User: What surface does this nanobody cover on its target, a PemK/MazF family toxin of a type II toxin-antitoxin system from Thermoplasmata?

Target: MIIENLQIWSADVWFEEGTQSKPRPVIVVDSVSYSILQLTSKTEREGYVIKDWEKAGLRKPSVIRTDRLVILRESDFKDYVGTLTERDVEGFLTYLRSNPPYH

Starting nanobody: QVQLVESGGGSAQPGGSLRLSCAVSGSVGSIVLAGWFRQAPGKQRELVARINIANGSTNYADSVKGRFTISRDNGWNTVYLQSNSLKPEDSAVYYCNVEAFLSGTVLVGDYWGQGTQVTVSS

Computed backbone of the complex, before any changes:
Amino acid sequence: MIIENLQIWSADVWFEEGTQSKPRPVIVVDSVSYSILQLTSKTEREGYVIKDWEKAGLRKPSVIRTDRLVILRESDFKDYVGTLTERDVEGFLTYLRSNPPYH
Amino acid sequence: QVQLVESGGGSAQPGGSLRLSCAVSGSVGSIVLAGWFRQAPGKQRELVARINIANGSTNYADSVKGRFTISRDNGWNTVYLQSNSLKPEDSAVYYCNVEAFLSGTVLVGDYWGQGTQVTVSS
């Protein structure tokens, strides 16, 4: 299984509540450490709003939540979903530079 | 702590070719974009070519389309620019650029090499 930066996967994500949830879409931000950000279809959430979500393999308009970086194990990744288009890569990086997390 | 070192610059005749290389070293955690920019005296630095790490898609300046090719090796140790059919207007300092996440964060770093001179005689 090859996991690359900025790929979107369906993955098991643990929260501080300790309850395993159903697999959900995540985007890889560090393929060595398996650091990810979660996606949500709740478009009112703060984060980067994906413009070309359908081309990225997503079924709904989605936001990349930039407020919580999570480190997964390789075994937590289930299915490849897709990758961001070029304009969404540029938009996402611009968003992060303009909206640094941890406030 | 990412370091980029360009090589392969030099002099060429019109219609000639050069292969530029960019060696990437250091704490390379999450490279997302790699590319080449150039700057001629008195001009602004301009994009020449860029490659997206996630899907391998490429983007070229109109002035170099069909003549220049960006590529990478496995493991992202080296990024290349094959520059064919060189023209005098291609003369510039060429800079390698990488955009990457700082390891363990979502902070985006923008890393540049020191540049390599390309001179195409007129």

Advisor: It covers a hydrophobic patch formed by the target's helical V89, F92, L93 and L96 and strand residues L6, V29 and L37. Binder V32, L33, F101, V106 and V108 rest there. At the rim, binder R50 forms salt bridges with target E86 and E90, and binder E99 with target R97. Numbering is sequential along each chain, without an antibody scheme.

All structures and binding effects here are computed rather than measured, so they may be mistaken.

User: Taking the starting nanobody as the parent sequence, what does A54P in CDR2 do?

Advisor: It is predicted to be deleterious. The alanine lies against target L6 and T83, but the candidate has no reliable pose, so contacts cannot explain the loss. Proline restricts the backbone, which this version of the loop may tolerate poorly.

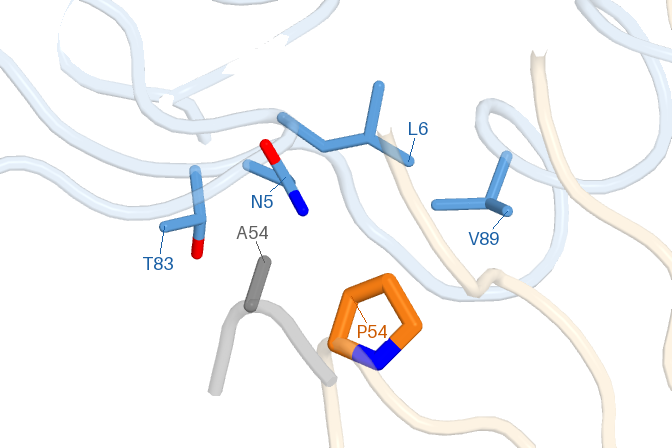
A54P near target N5, L6, T83 and V89, with the old side chain gray, the new one orange and target residues blue. Only one of the repeated predictions is pictured each time, with dashes for its possible hydrogen bonds; the text follows the consensus of the predictions, so the two can differ.

User: What about F101L+V106Y+D110W in CDR3?

Advisor: Computed binding goes down sharply. In the parent sequence, F101 reaches target L6, V29, F92, L93 and L96, V106 meets L37, L96 and P101, and D110 has no steady partner. No dependable pose emerges. Shrinking one hydrophobic anchor while enlarging another may spoil the fit, though no single substitution can be blamed.

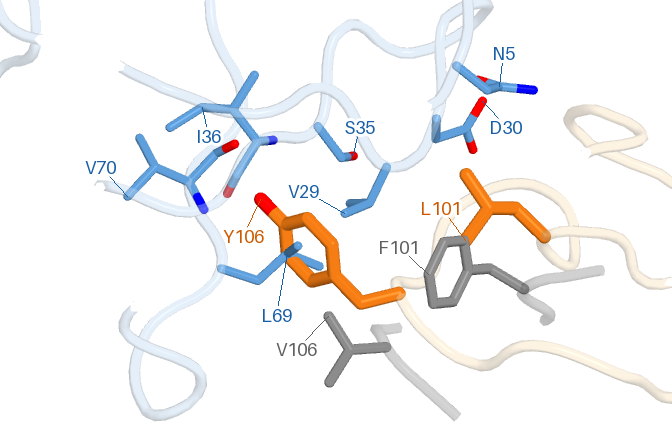
V106Y and F101L laid onto the parent's pose, near target V29, D30, S35 and L69.

User: And G29Q+G104T?

Advisor: The pair is predicted to be deleterious. Binder G29 in CDR1 grazes target N5, D30 and V32, while G104 in CDR3 brushes D30 and L69. The candidate's placement is uncertain, leaving the cause open. Either site might need glycine's small size or flexibility.

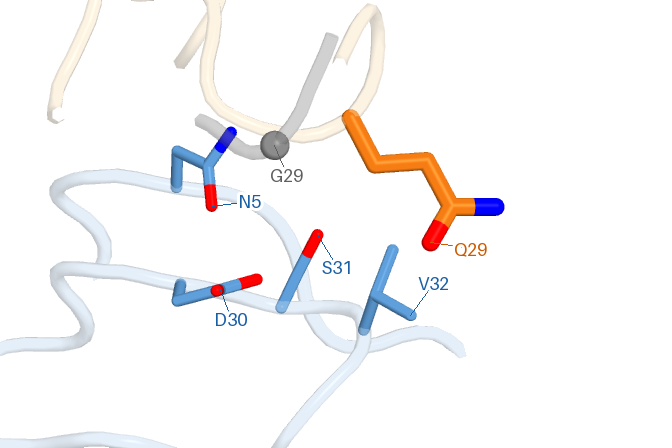
G29Q laid onto the parent's pose, beside target N5, D30, S31 and V32.

User: How does V106I fare?

Advisor: It is predicted to be neutral. Isoleucine keeps valine's contacts with target L37, L96 and P101 and adds V29 and T66. Binder S30 settles against target N5, while binder I31 loses its backbone hydrogen bond to that residue. The extra carbon seems to fit without a net benefit, and the parent sequence stays unchanged.

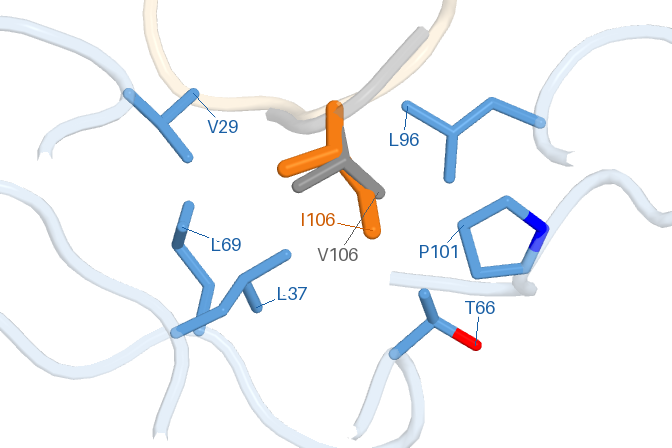
V106I among target V29, L37, T66, L96 and P101.

User: What happens with L33I+I53S+V106I?

Advisor: Computed binding goes up substantially, and this becomes the parent sequence. I33 in CDR1 meets target V89 and L93, as leucine does. In CDR2, I53 has no steady contact, whereas serine lightly brushes target N5 and L6. I106 again adds V29 and T66, with the same exchange at N5, and binder F101 loses target L93.

Since V106I alone is neutral, the gain probably involves the other substitutions or their combination. Different branching at 33, or less hydrophobic bulk at 53, might help, but the contacts do not settle it.

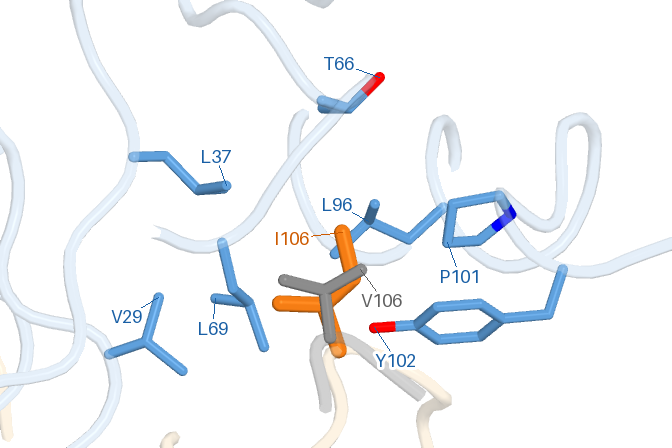
V106I with target V29, L37, T66, L96, P101 and Y102.

User: What does N52F do in CDR2?

Advisor: This substitution is predicted to be beneficial and is carried forward. Asparagine contacts only target V89, while phenylalanine lies against both V89 and E86. Binder F101 regains target L93, although binder S30 loses its hydrogen bond and packing with N5. The ring plausibly covers more of the helix, including the nonpolar stem of the glutamate.

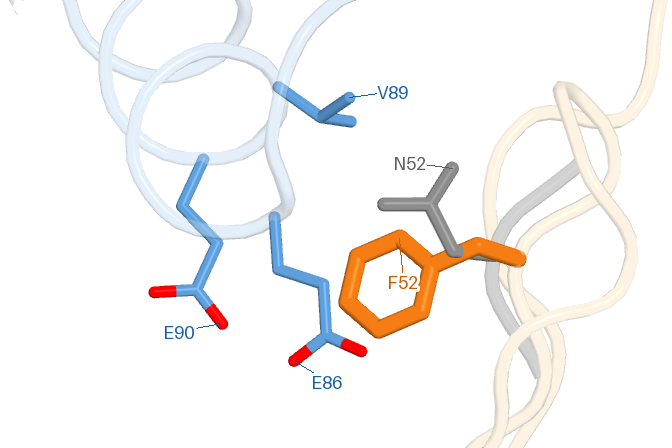
N52F beside target E86, V89 and E90.

User: And N55Y, in the same loop?

Advisor: Computed binding goes down. Asparagine only skims target T83, whereas tyrosine rests against it and hydrogen-bonds to Y80. However, binder A54 loses target L6. The larger ring may shift the loop, costing more than the new bond returns.

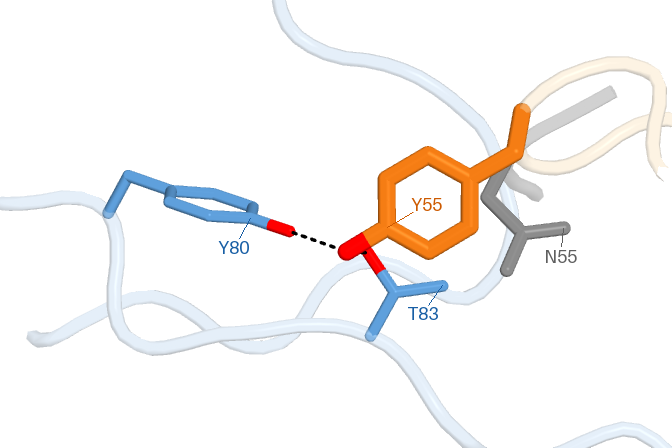
N55Y with target Y80 and T83.

User: What is the effect of I33N?

Advisor: It is predicted to be deleterious. Isoleucine sits against target V89 and L93, but asparagine retains only a faint contact with L93. Binder N55 gains packing and a hydrogen bond with target T83, apparently too little compensation. A polar amide is probably a poor partner for these greasy helix residues.

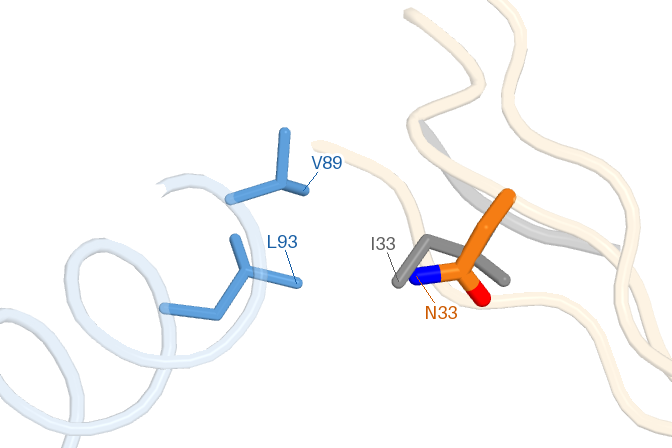
I33N next to target V89 and L93.

User: How about I106F?

Advisor: Computed binding falls steeply. Phenylalanine keeps isoleucine's partners, target V29, L37, T66, L96 and P101, and adds L69, so no lost contact explains the result. A rigid aromatic ring may be too bulky or wrongly shaped for this pocket, even though it touches more of it.

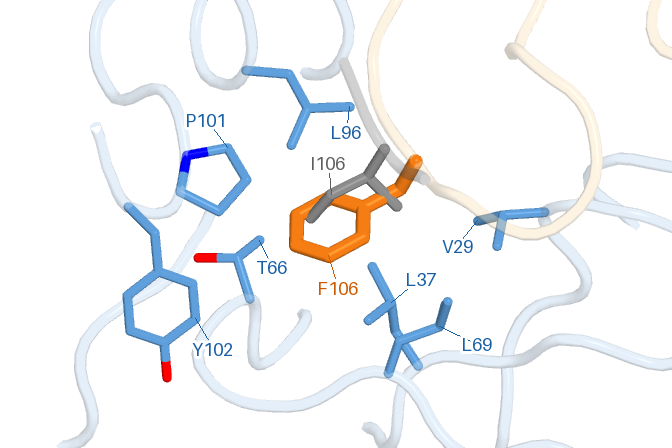
I106F among target V29, L37, T66, L69, L96 and P101.

User: What comes of T58Q+I106W?

Advisor: Together they are predicted to be strongly deleterious. Binder position 58 just grazes target E86 with either side chain. Tryptophan keeps the contacts of I106 and adds target L69. Binder S30 loses its hydrogen bond to the target V29 backbone, while backbone bonds appear from S30 to target N5 and from binder G104 to target D30. Given I106F, crowding at 106 is the likelier cause, although T58Q is not isolated.

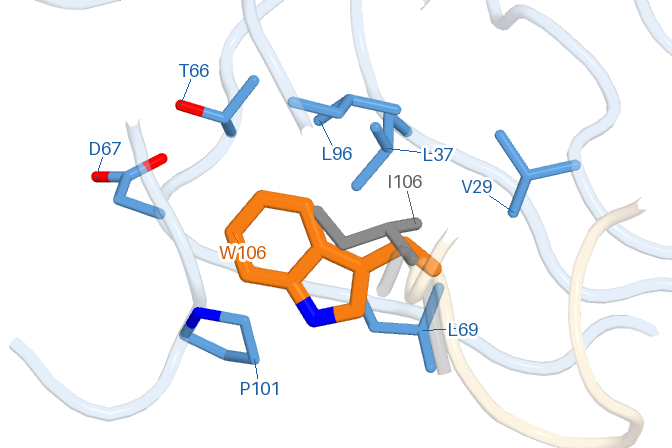
I106W with target V29, L37, T66, L69, L96 and P101.

User: And F52M+S57E+G104L?

Advisor: Computed binding goes down by a wide margin. Methionine preserves the contacts of F52 with target E86 and V89. Binder S57 hydrogen-bonds to E86, whereas glutamate puts a negative charge beside that acid. G104 grazes target L69, and leucine adds only glancing contacts with target S33, S35 and I71. Gains elsewhere, including a salt bridge from binder R50 to E86, do not offset the loss. Charge repulsion is a plausible cause, but the other substitutions may contribute.

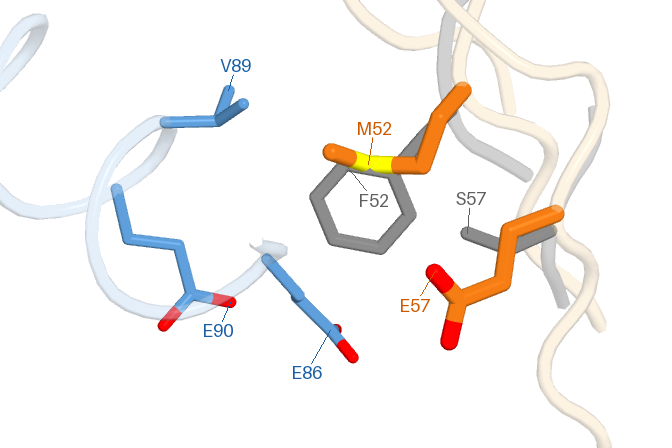
F52M and S57E near target E86, V89 and E90.

User: What does I33A do?

Advisor: It is predicted to be highly deleterious. Alanine loses the hold on target V89 and L93, and binder S57 loses its hydrogen bond to E86. Binder S30, N55 and N59 gain packing with target D30, T83 and E86, respectively. Together with I33N, this suggests that position 33 needs enough hydrophobic bulk to reach the helix.

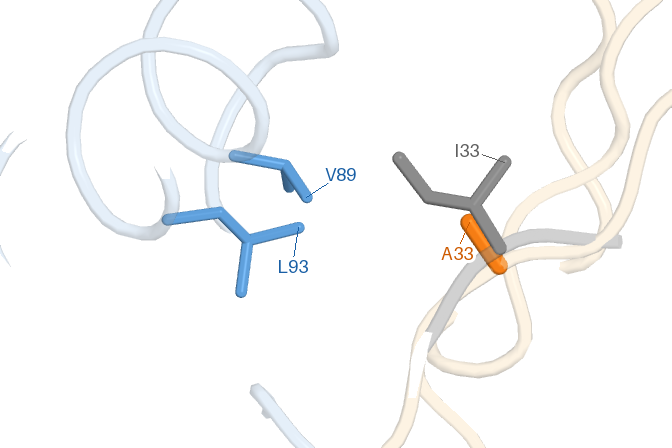
I33A beside target V89 and L93.

User: How does F52H+A54P+N59V compare?

Advisor: Computed binding goes down. Histidine keeps target E86 and V89 and adds packing and a hydrogen bond with E90. Proline adds target Q7 to alanine's L6 and T83. Valine touches E86 but cannot make the hydrogen bond that N59 does. Binder I33 and R50 also meet E90, and S57 lies against E86. Losing a polar partner for E86, or making position 52 less hydrophobic, could outweigh these additions, but the effects are entangled.

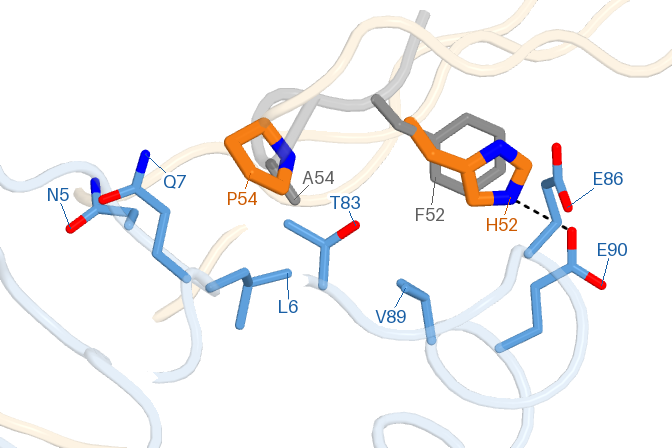
A54P and F52H with target L6, Q7, T83, E86, V89 and E90.

User: What about E99Q+I106V?

Advisor: The prediction for this candidate is deleterious. Glutamine still contacts target L93, but the salt bridge from E99 to target R97 becomes a hydrogen bond. Valine gives up target T66. Because valine and isoleucine perform alike in the starting sequence, the lost charge is the likelier cause, though the background now differs.

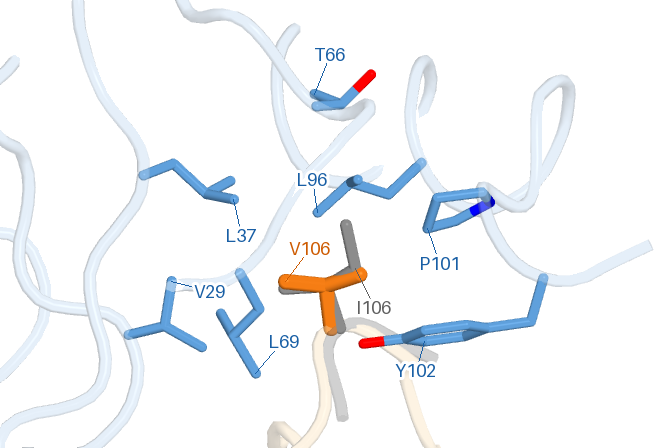
I106V among target V29, L37, T66, L96 and P101.

User: What does A54P alone do in the current parent sequence?

Advisor: Here it is predicted to be beneficial, and it is kept. Proline retains target L6 and T83 and adds Q7. Binder F52 gains target E90, while F101 loses L6. The same substitution is unfavorable in the starting sequence, so context matters: with F52 and S53 beside it, proline may stiffen a suitable loop shape. This also points to F52H, N59V or both as the liability in F52H+A54P+N59V.

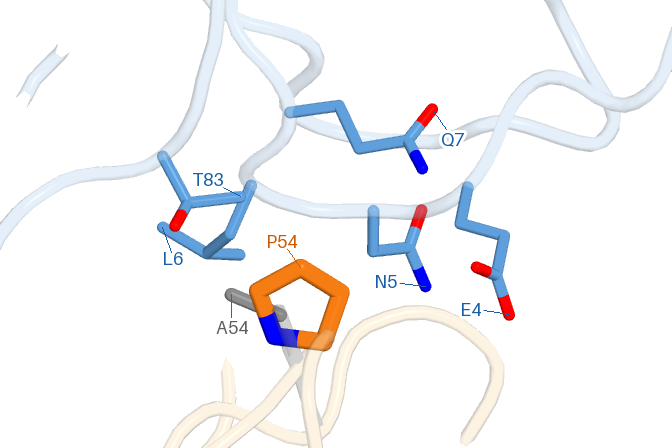
A54P with target E4, N5, L6, Q7 and T83.

User: And S103P+G109A in CDR3?

Advisor: Computed binding goes up, making this the parent sequence. Position 103 has no steady target contact before or after, and alanine loses the slight contact of G109 with target R97. Binder S53 now rests against target L6. Direct contacts explain little. Both substitutions restrict the backbone and might help hold CDR3 in shape, but neither can be credited alone.

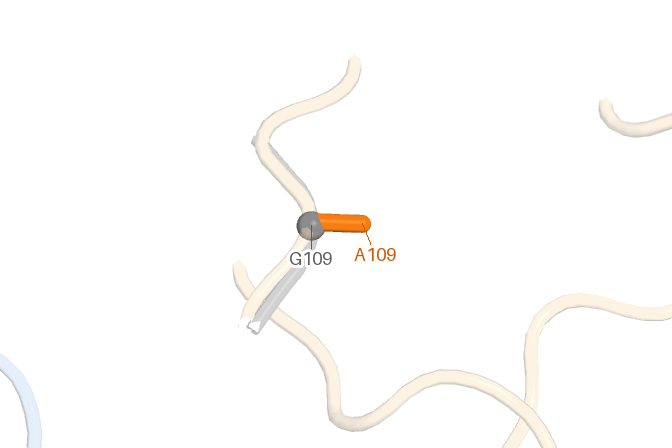
G109A, with no target residue close enough to be drawn.

User: Which design is best overall?

Advisor: The one carrying L33I+N52F+I53S+A54P+S103P+V106I+G109A. Its predicted binding is far better than that of the starting nanobody, and its interface is modelled with confidence.

Final nanobody: QVQLVESGGGSAQPGGSLRLSCAVSGSVGSIVIAGWFRQAPGKQRELVARIFSPNGSTNYADSVKGRFTISRDNGWNTVYLQSNSLKPEDSAVYYCNVEAFLPGTILVADYWGQGTQVTVSS

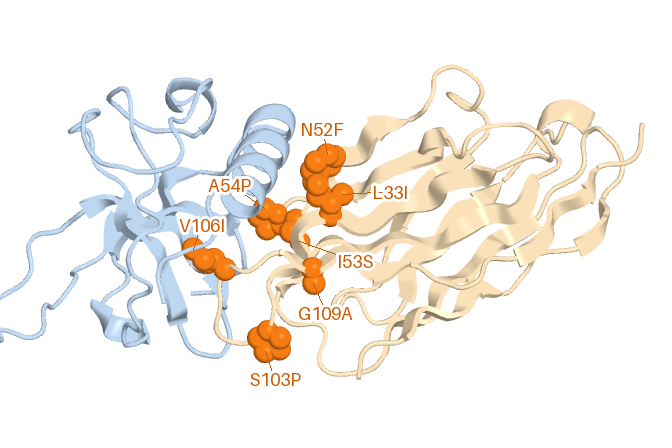
The whole final complex, with the target pale blue, the binder pale orange and side chains that differ from the start as orange spheres.

User: What does this target want from a binder?

Advisor: The predictions favor close hydrophobic cover of its central patch. That means a substantial aliphatic side chain at binder 33 against target V89 and L93, and isoleucine or valine at 106 near L37, L96 and P101. Binder V32, F101 and V108 complete this core, although their individual contributions are untested. Phenylalanine at 52 extends it along the helix.

At the rim, the favored design pairs binder E99 with target R97 and R50 with E90, while neutral S57 and N59 hydrogen-bond to E86. Proline at 54 is favored in the remodelled CDR2, as is the P103 and A109 pair in CDR3.

The predictions argue against small or polar residues at 33, aromatics at 106 and tyrosine at 55. Less directly, they also disfavor an acid beside target E86 and removing the charge opposite target R97.